The target is the EH domain of the actin cytoskeleton-regulatory complex protein PAN1 from Kluyveromyces lactis.

Target sequence: DQAKFEKLFRSVVTPGSNTITGDQCRNILVKSGLQPHQLAKIWTLSDTNKAGVLLFPEFALAMYLVNSVLQGDSIPYELDSRTKAEVSSF

Starting minibinder sequence: SERERAERILAFFALLMILFAAIVERPDVSAAARRIIAKFATDRFEKAKRQFERQGFTDLVRELERHYEEGIAIIRS

The two are predicted to dock like this:
């Protein structure tokens, strides 16, 4: 199961692809075991363009936030400008 | 259970490292971006490792280290 999950994930992040759809992202993030309201907030913070899809830097931010919450951190109410600038450099 | 949560942490850390490596392999990624990505990866690694060590999950520490070492080598290359 983990090997299948990693294979699916690699197919999503292959070179030449620049975005991930909301459905693809949701399918990955729900496997974290986080509550729906946590996942919705993470999506909102990560979708800095409000485009309905995530660019790969935005998806990296979403995955970073999932990791931090799984490890016990709280979700920030909003991202500070430094964090936004760092993610944009990806 | 605590073990199940730790396994989810490991699984999602592995995905994060795969994604970070994929990003830095793109031709237009700057040296500054690589350093920031390495910082983010290392931050998550160190916190997860300390947590797994406190819980006695030495097998998960070994797997976490494998994912980190593989990904960070690409990120810093």
């Amino acid at each position: 199961d983990q090997a299948k999950f990693e294979k699916l994930f690699r197919s999503v992040v292959t070179p030449g692809s620049n975005t991930i759809t909301g459905d693809q992202c949701r399918n990955i993030l729900v496997k974290s075991g986080l509550q729906p309201h946590q996942l919705a907030k993470i999506w909102t913070l990560s979708d800095t363009n409000k485009a309905g899809v995530l660019l790969f830097p935005e998806f990296a931010l979403a995955m970073y936030l999932v990791n931090s919450v799984l490890q016990g951190d709280s979700i920030p109410y909003e991202l500070d400008s430094r964090t936004k600038a760092e993610v944009s450099s990806f | 259970s605590e073990r199940e949560r730790a396994e989810r942490i490991l699984a999602f850390f592995a995905l994060l490292m795969i994604l970070f490596a994929a990003i830095v392999e793109r031709p237009d990624v700057s040296a500054a971006a690589r350093r920031i990505i390495a910082k983010f990866a290392t931050d998550r690694f160190e916190k997860a490792k300390r947590q797994f060590e406190r819980q006695g999950f030495t097998d998960l520490v070994r797997e976490l280290e494998r994912h980190y070492e593989e990904g960070i080598a690409i990120i810093r290359s």

All structures and binding effects described here are predicted by computation, and none has been measured.

The first candidate carries A11→K in helix 1 and D43→E in helix 2, a pair predicted to be harmless. Lysine reaches the target's Q2, which alanine only grazes, while either acid at position 43 stays at the fringe of the target's Y64. The added contact brings no net gain, and the starting design remains the parent sequence.

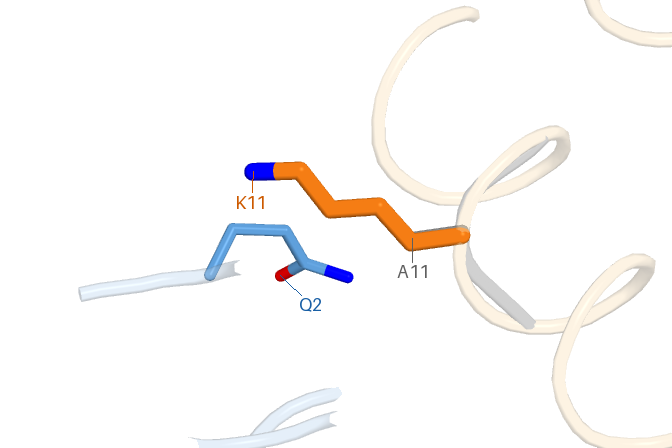
A11→K beside target Q2, with the old side chain in gray, the new one in orange and the target residue in blue. Here and below, any dashes link polar atoms that lie close in one sampled model; the discussion ignores those that don't recur across predictions.

R26→A, in the binder's loop, is predicted to be harmless. Arginine hydrogen bonds to the target's N18 and the backbone of S17, whereas alanine makes no lasting contact. Those bonds appear dispensable here, perhaps because water can satisfy the same groups. With nothing gained, the parent sequence keeps R26.

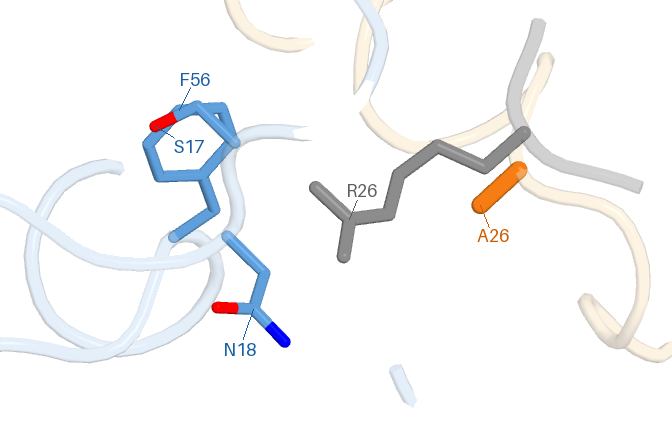
R26→A with target residues S17, N18 and F56.

A22→R, in helix 1, is predicted to be harmful and is set aside. Alanine rests against the target's V13. Arginine instead hydrogen bonds to the target backbone at V13 and T14 and touches F56, but the binder's L15 loses contact with target E6 and M63. Fitting the long side chain into this parent may cost more than its new bonds return.

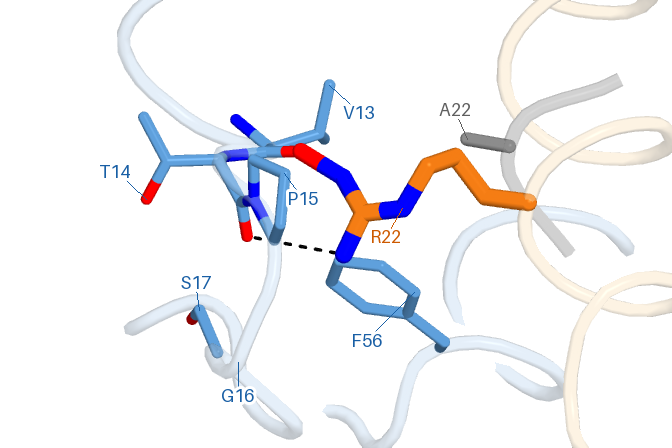
A22→R near the target's V13 to S17 stretch and F56.

I18→R, also in helix 1, is predicted to be harmful, leaving the parent sequence unchanged. Isoleucine lies against the target's E6, F9 and R10. Arginine keeps the F9 contact and forms a salt bridge with E6, but brings its positive charge close to R10. That repulsion plausibly offsets the benefit of the salt bridge.

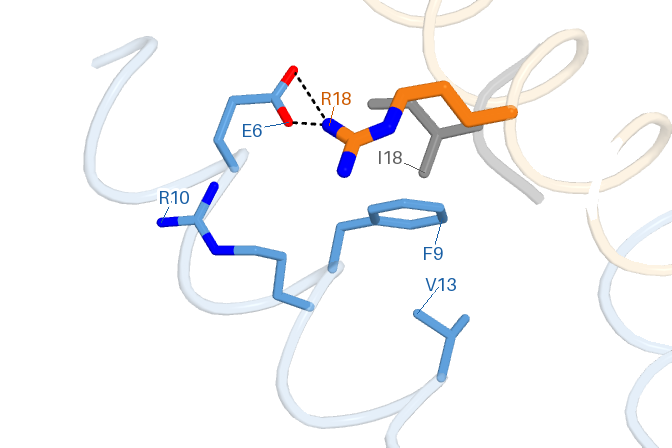
I18→R among target residues E6, F9, R10 and V13.

Together, L16→T and A22→R in helix 1 are predicted to be helpful, and this candidate becomes the parent sequence. Threonine preserves leucine's contact with the target's M63 and adds a hydrogen bond to N67. Position 22 moves from the target's V13 to F9. Since A22→R alone is unfavorable, threonine appears to make the difference, either directly or by letting the helix accommodate arginine.

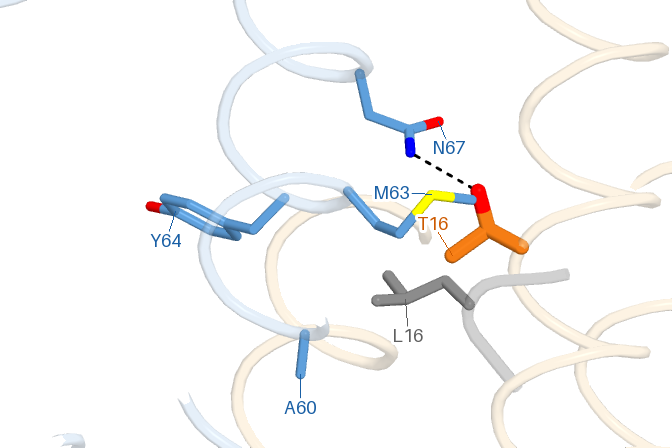
L16→T facing target residues A60, M63, Y64 and N67.

The candidate with I23→Q in helix 1 and R44→Q in helix 2 is predicted to be very harmful and is dropped. Isoleucine touches the target's F56 and F59, while Q23 keeps only F56. Q44 hydrogen bonds to the target's S68 and Q71 but lacks arginine's salt bridge with D73. A polar amide may suit the aromatic patch poorly, though this pair does not separate the two effects.

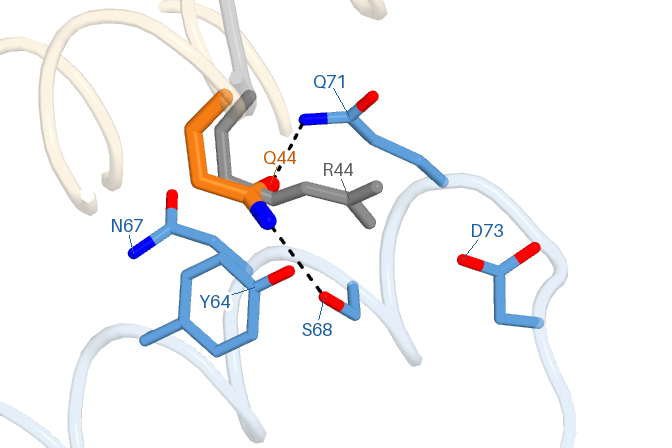
R44→Q with target residues Y64, N67, S68, Q71 and D73.

In the loop, V29→Y is predicted to be harmless. The tyrosine ring settles against the target's F56, which valine only brushes. There seems to be room for a larger side chain but no reward for it, so valine stays.

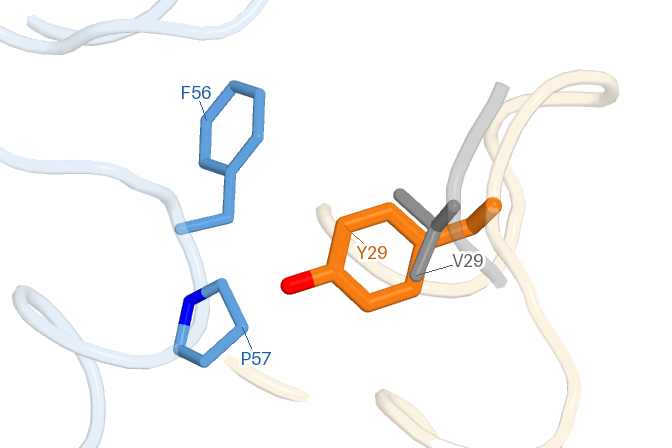
V29→Y next to target residues F56 and P57.

F12→Y, in helix 1, is predicted to be harmful and is not kept. Phenylalanine nestles among the target's K31, S32, M63, V66, N67 and L70. Tyrosine adds hydrogen bonds to the target backbone at I28 and S32, but the binder shifts and its T16 loses contact with target M63. Satisfying the hydroxyl may pull the helix out of a better fit.

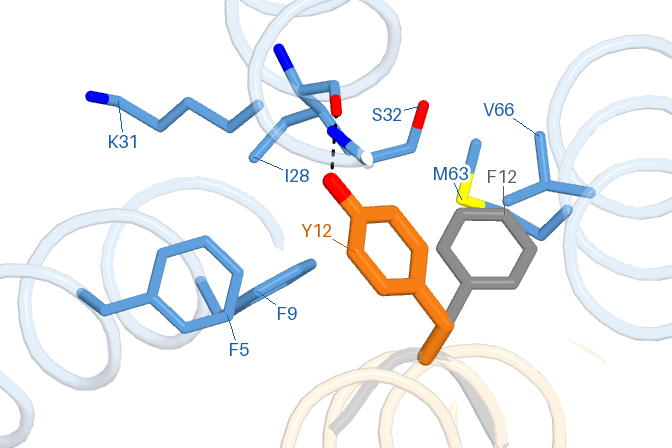
F12→Y amid target residues including I28, K31, S32, M63 and V66, with the old binder laid onto the new pose.

R44→N, in helix 2, is predicted to be helpful and joins the parent sequence. Asparagine stays against the target's Y64 and N67 and adds a hydrogen bond to the Y64 backbone. Arginine's salt bridge with target D73 goes, but the binder's K47 takes it up. The short amide seems to fit well. Since arginine is not essential here, the earlier large loss may reflect I23→Q or glutamine's extra length at position 44.

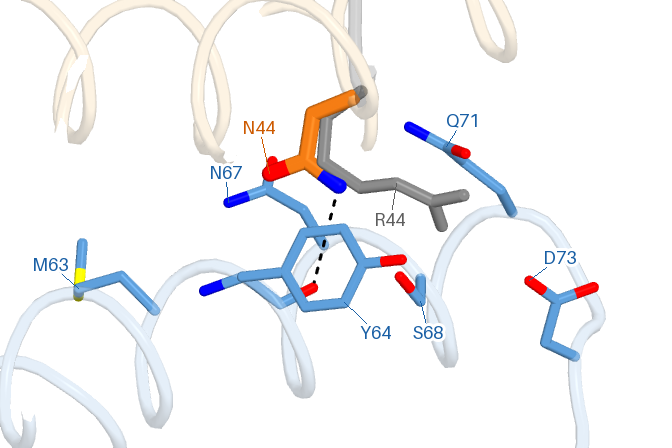
R44→N beside target residues Y64, N67, Q71 and D73.

A32→I and D43→N, both in helix 2, are predicted to be harmless as a pair. Isoleucine meets the target's F90 just as alanine does, and position 43 still only skims target Y64. Neither mutation finds a new partner, and neither is carried forward.

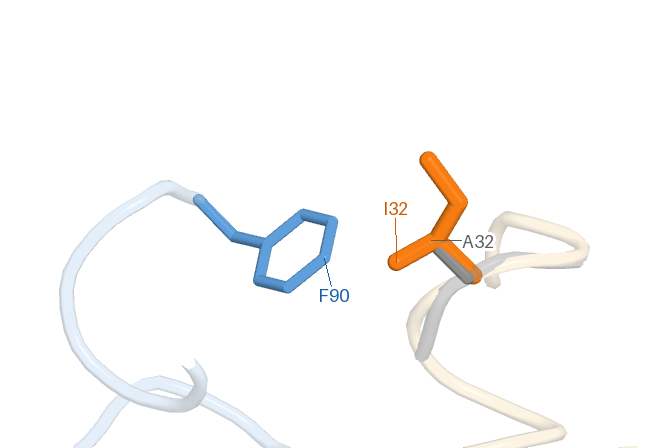
A32→I against the target's F90.

Combining R26→F in the loop with I37→W in helix 2 is predicted to be harmful, so the parent sequence stands. Position 26 trades the target's V13, F56 and a backbone hydrogen bond at S17 for N18 and F90. Tryptophan reaches target P57, A60 and V87, where isoleucine only grazes A60. The binder shifts, and its F12 loses target N67 and L70, suggesting that the added rings disturb the fit elsewhere.

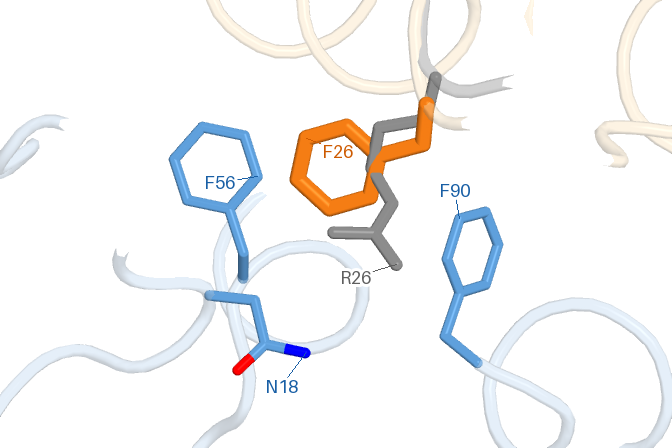
R26→F with target residues N18, F56 and F90, the old binder overlaid on the new pose.

I18→R in helix 1 with K39→R in helix 2 is predicted to be helpful, and both enter the parent sequence. I18 by now has no stable contact, and R18 hydrogen bonds to the target's Q2 and lies along F5, without its earlier closeness to R10. R39 forms a salt bridge with target E86, which lysine scarcely reaches. Either mutation could supply the gain, and R18 shows how one mutation can find different partners in a different parent.

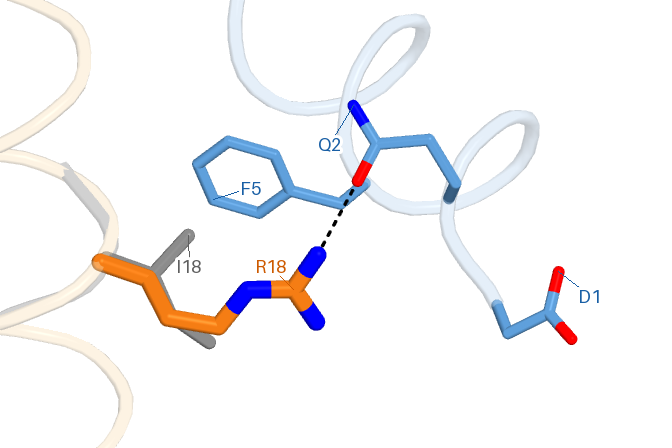
I18→R near target residues D1, Q2 and F5.

The helix 2 mutations D43→I and A48→K are together predicted to be harmless and are not adopted. Both original residues are marginal to the interface. Isoleucine now leans on the target's Y64, and lysine hydrogen bonds to target Q71 and the N67 backbone. The binder's R5 and N44 lose bonds to the target backbone, which may cancel these gains.

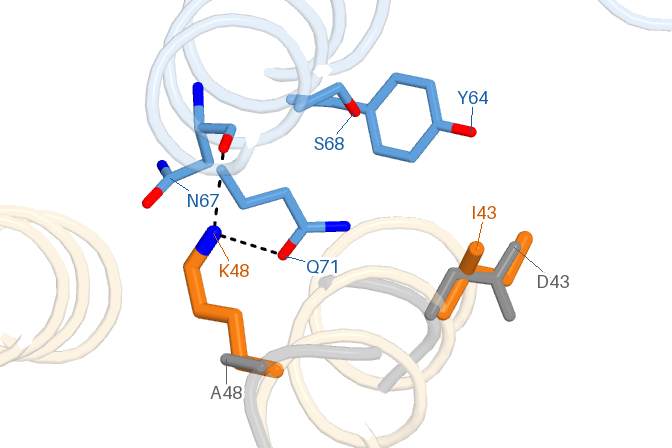
A48→K and D43→I with target residues Y64, N67, S68 and Q71.

In helix 1, L19→V is predicted to be harmless. Valine retains leucine's contacts with the target's F5 and I28 and also meets F59. A smaller aliphatic residue apparently serves this hydrophobic patch about as well, and the parent sequence keeps leucine.

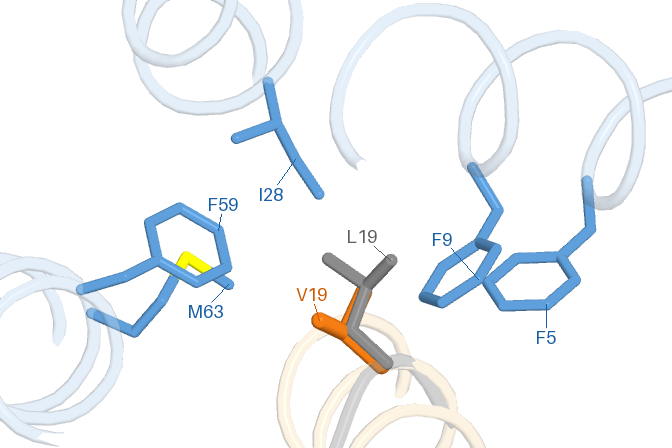
L19→V among target residues F5, F9, I28, F59 and M63.

A candidate with R5→Q in helix 1 and D43→P in helix 2 is predicted to be harmless and does not replace the parent sequence. Glutamine keeps the hydrogen bond to the target backbone at L70 but loses that at Q71. Proline, like aspartate, hardly engages target Y64. Proline usually strains a helix, and the contacts do not explain why it is tolerated.

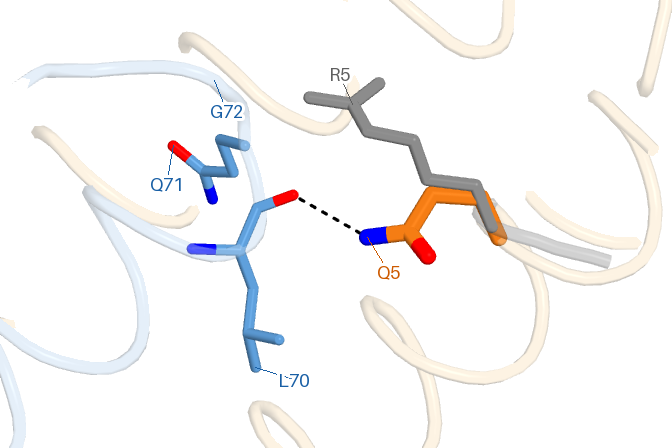
R5→Q beside target residues L70, Q71 and G72.

Pairing D28→Q in the loop with R39→N in helix 2 is predicted to be harmful, and neither is kept. Glutamine goes beyond aspartate's faint contacts, touching the target's N18 and hydrogen bonding to the backbone of G16 and S17. However, N39 loses the salt bridge with target E86, and the binder's R26 lets go of target S17 and F56. The lost charge pair is a plausible cause, as is competition within the loop.

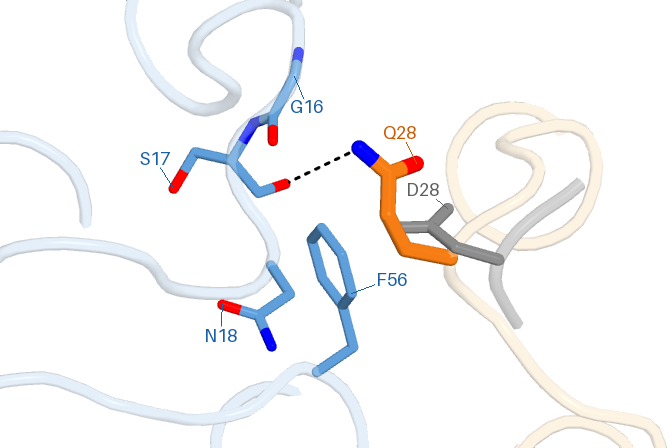
D28→Q with target residues G16, S17, N18 and F56.

L15→V and L19→W, in helix 1, are jointly predicted to be harmful and are dropped. Valine largely withdraws from the target's K31. Tryptophan keeps target F5 and I28 and spreads onto L8, F9, V12 and F59, while the binder's I23 loses its contact with that same F9. The large ring may crowd its neighbor, although the shorter residue at position 15 could also be responsible.

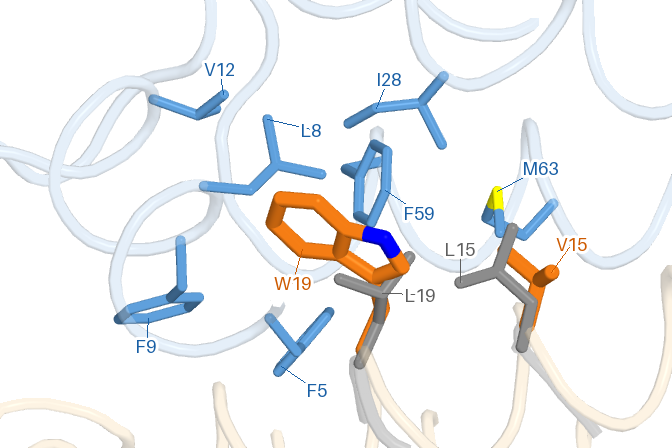
L19→W and L15→V with target residues including F5, L8, F9, V12, I28 and F59.

F20→I in helix 1 with A48→S in helix 2 is predicted to be harmful, so the parent sequence is retained. Phenylalanine covers the target's A60 and M63, whereas isoleucine only brushes M63. Serine hydrogen bonds to target N67 and Q71, where alanine just grazes Q71, but the binder's T16 loses its bond to N67. Both reduced hydrophobic cover and competition for N67 may contribute.

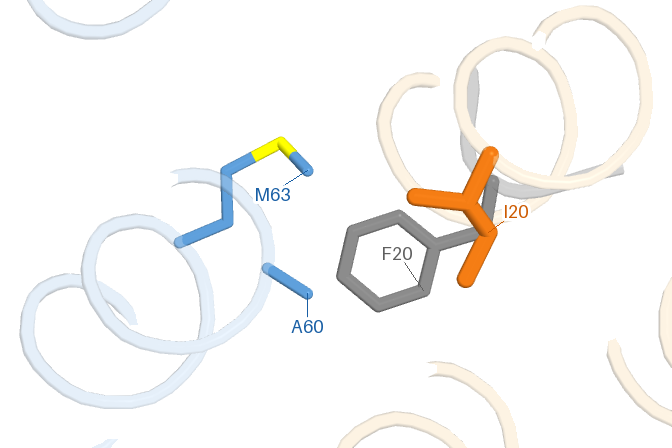
F20→I facing target residues A60 and M63.

The best design overall carries L16→T, I18→R, A22→R, K39→R and R44→N. It is predicted to be far better than the start, and its interface is modelled with confidence.

Final sequence: SERERAERILAFFALTMRLFARIVERPDVSAAARRIIARFATDNFEKAKRQFERQGFTDLVRELERHYEEGIAIIRS

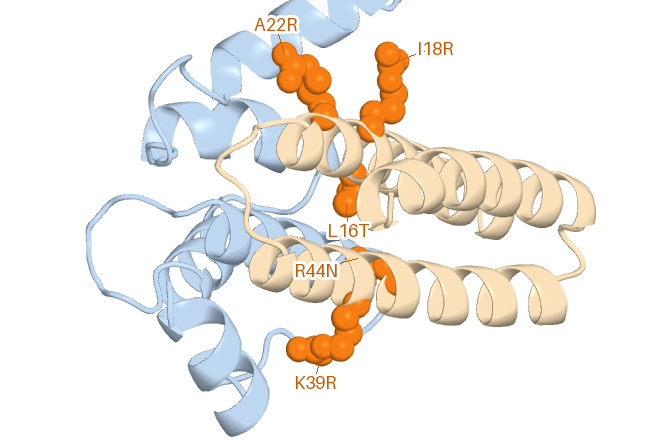
The final complex, with the target in pale blue, the binder in pale orange and the side chains that differ from the start as orange spheres.

Against this target, the predictions favor a hydrophobic face of well-matched size. The binder's F12 sits by target M63, V66 and L70, its F20 covers A60 and M63, and its I23 meets F9, F56 and F59. Binder position 19 takes leucine or valine. On helix 2, I36 rests against target F90 and F40 against Y64 and its neighbors, though neither position is varied here.

Beside this face, the predictions favor short polar side chains, with the binder's T16 bonding to target N67 and its N44 to the Y64 backbone. Long basic residues suit the edges: the binder's R39 and K47 pair with target E86 and D73, and its R18 and R22 reach target Q2 and E6. Those last two arginines depend on context, since each alone is predicted to harm the starting design. Binder positions 11, 29, 32 and 43 tolerate the mutations tried without benefit.

The predictions argue against tyrosine at binder position 12. With less certainty, because these mutations come in pairs, they also disfavor tryptophan at 19 or 37, a polar residue at 23, and loss of the ring at 20 or the charge at 39. New contacts tend to bring no predicted gain when they displace ones that already hold the interface together.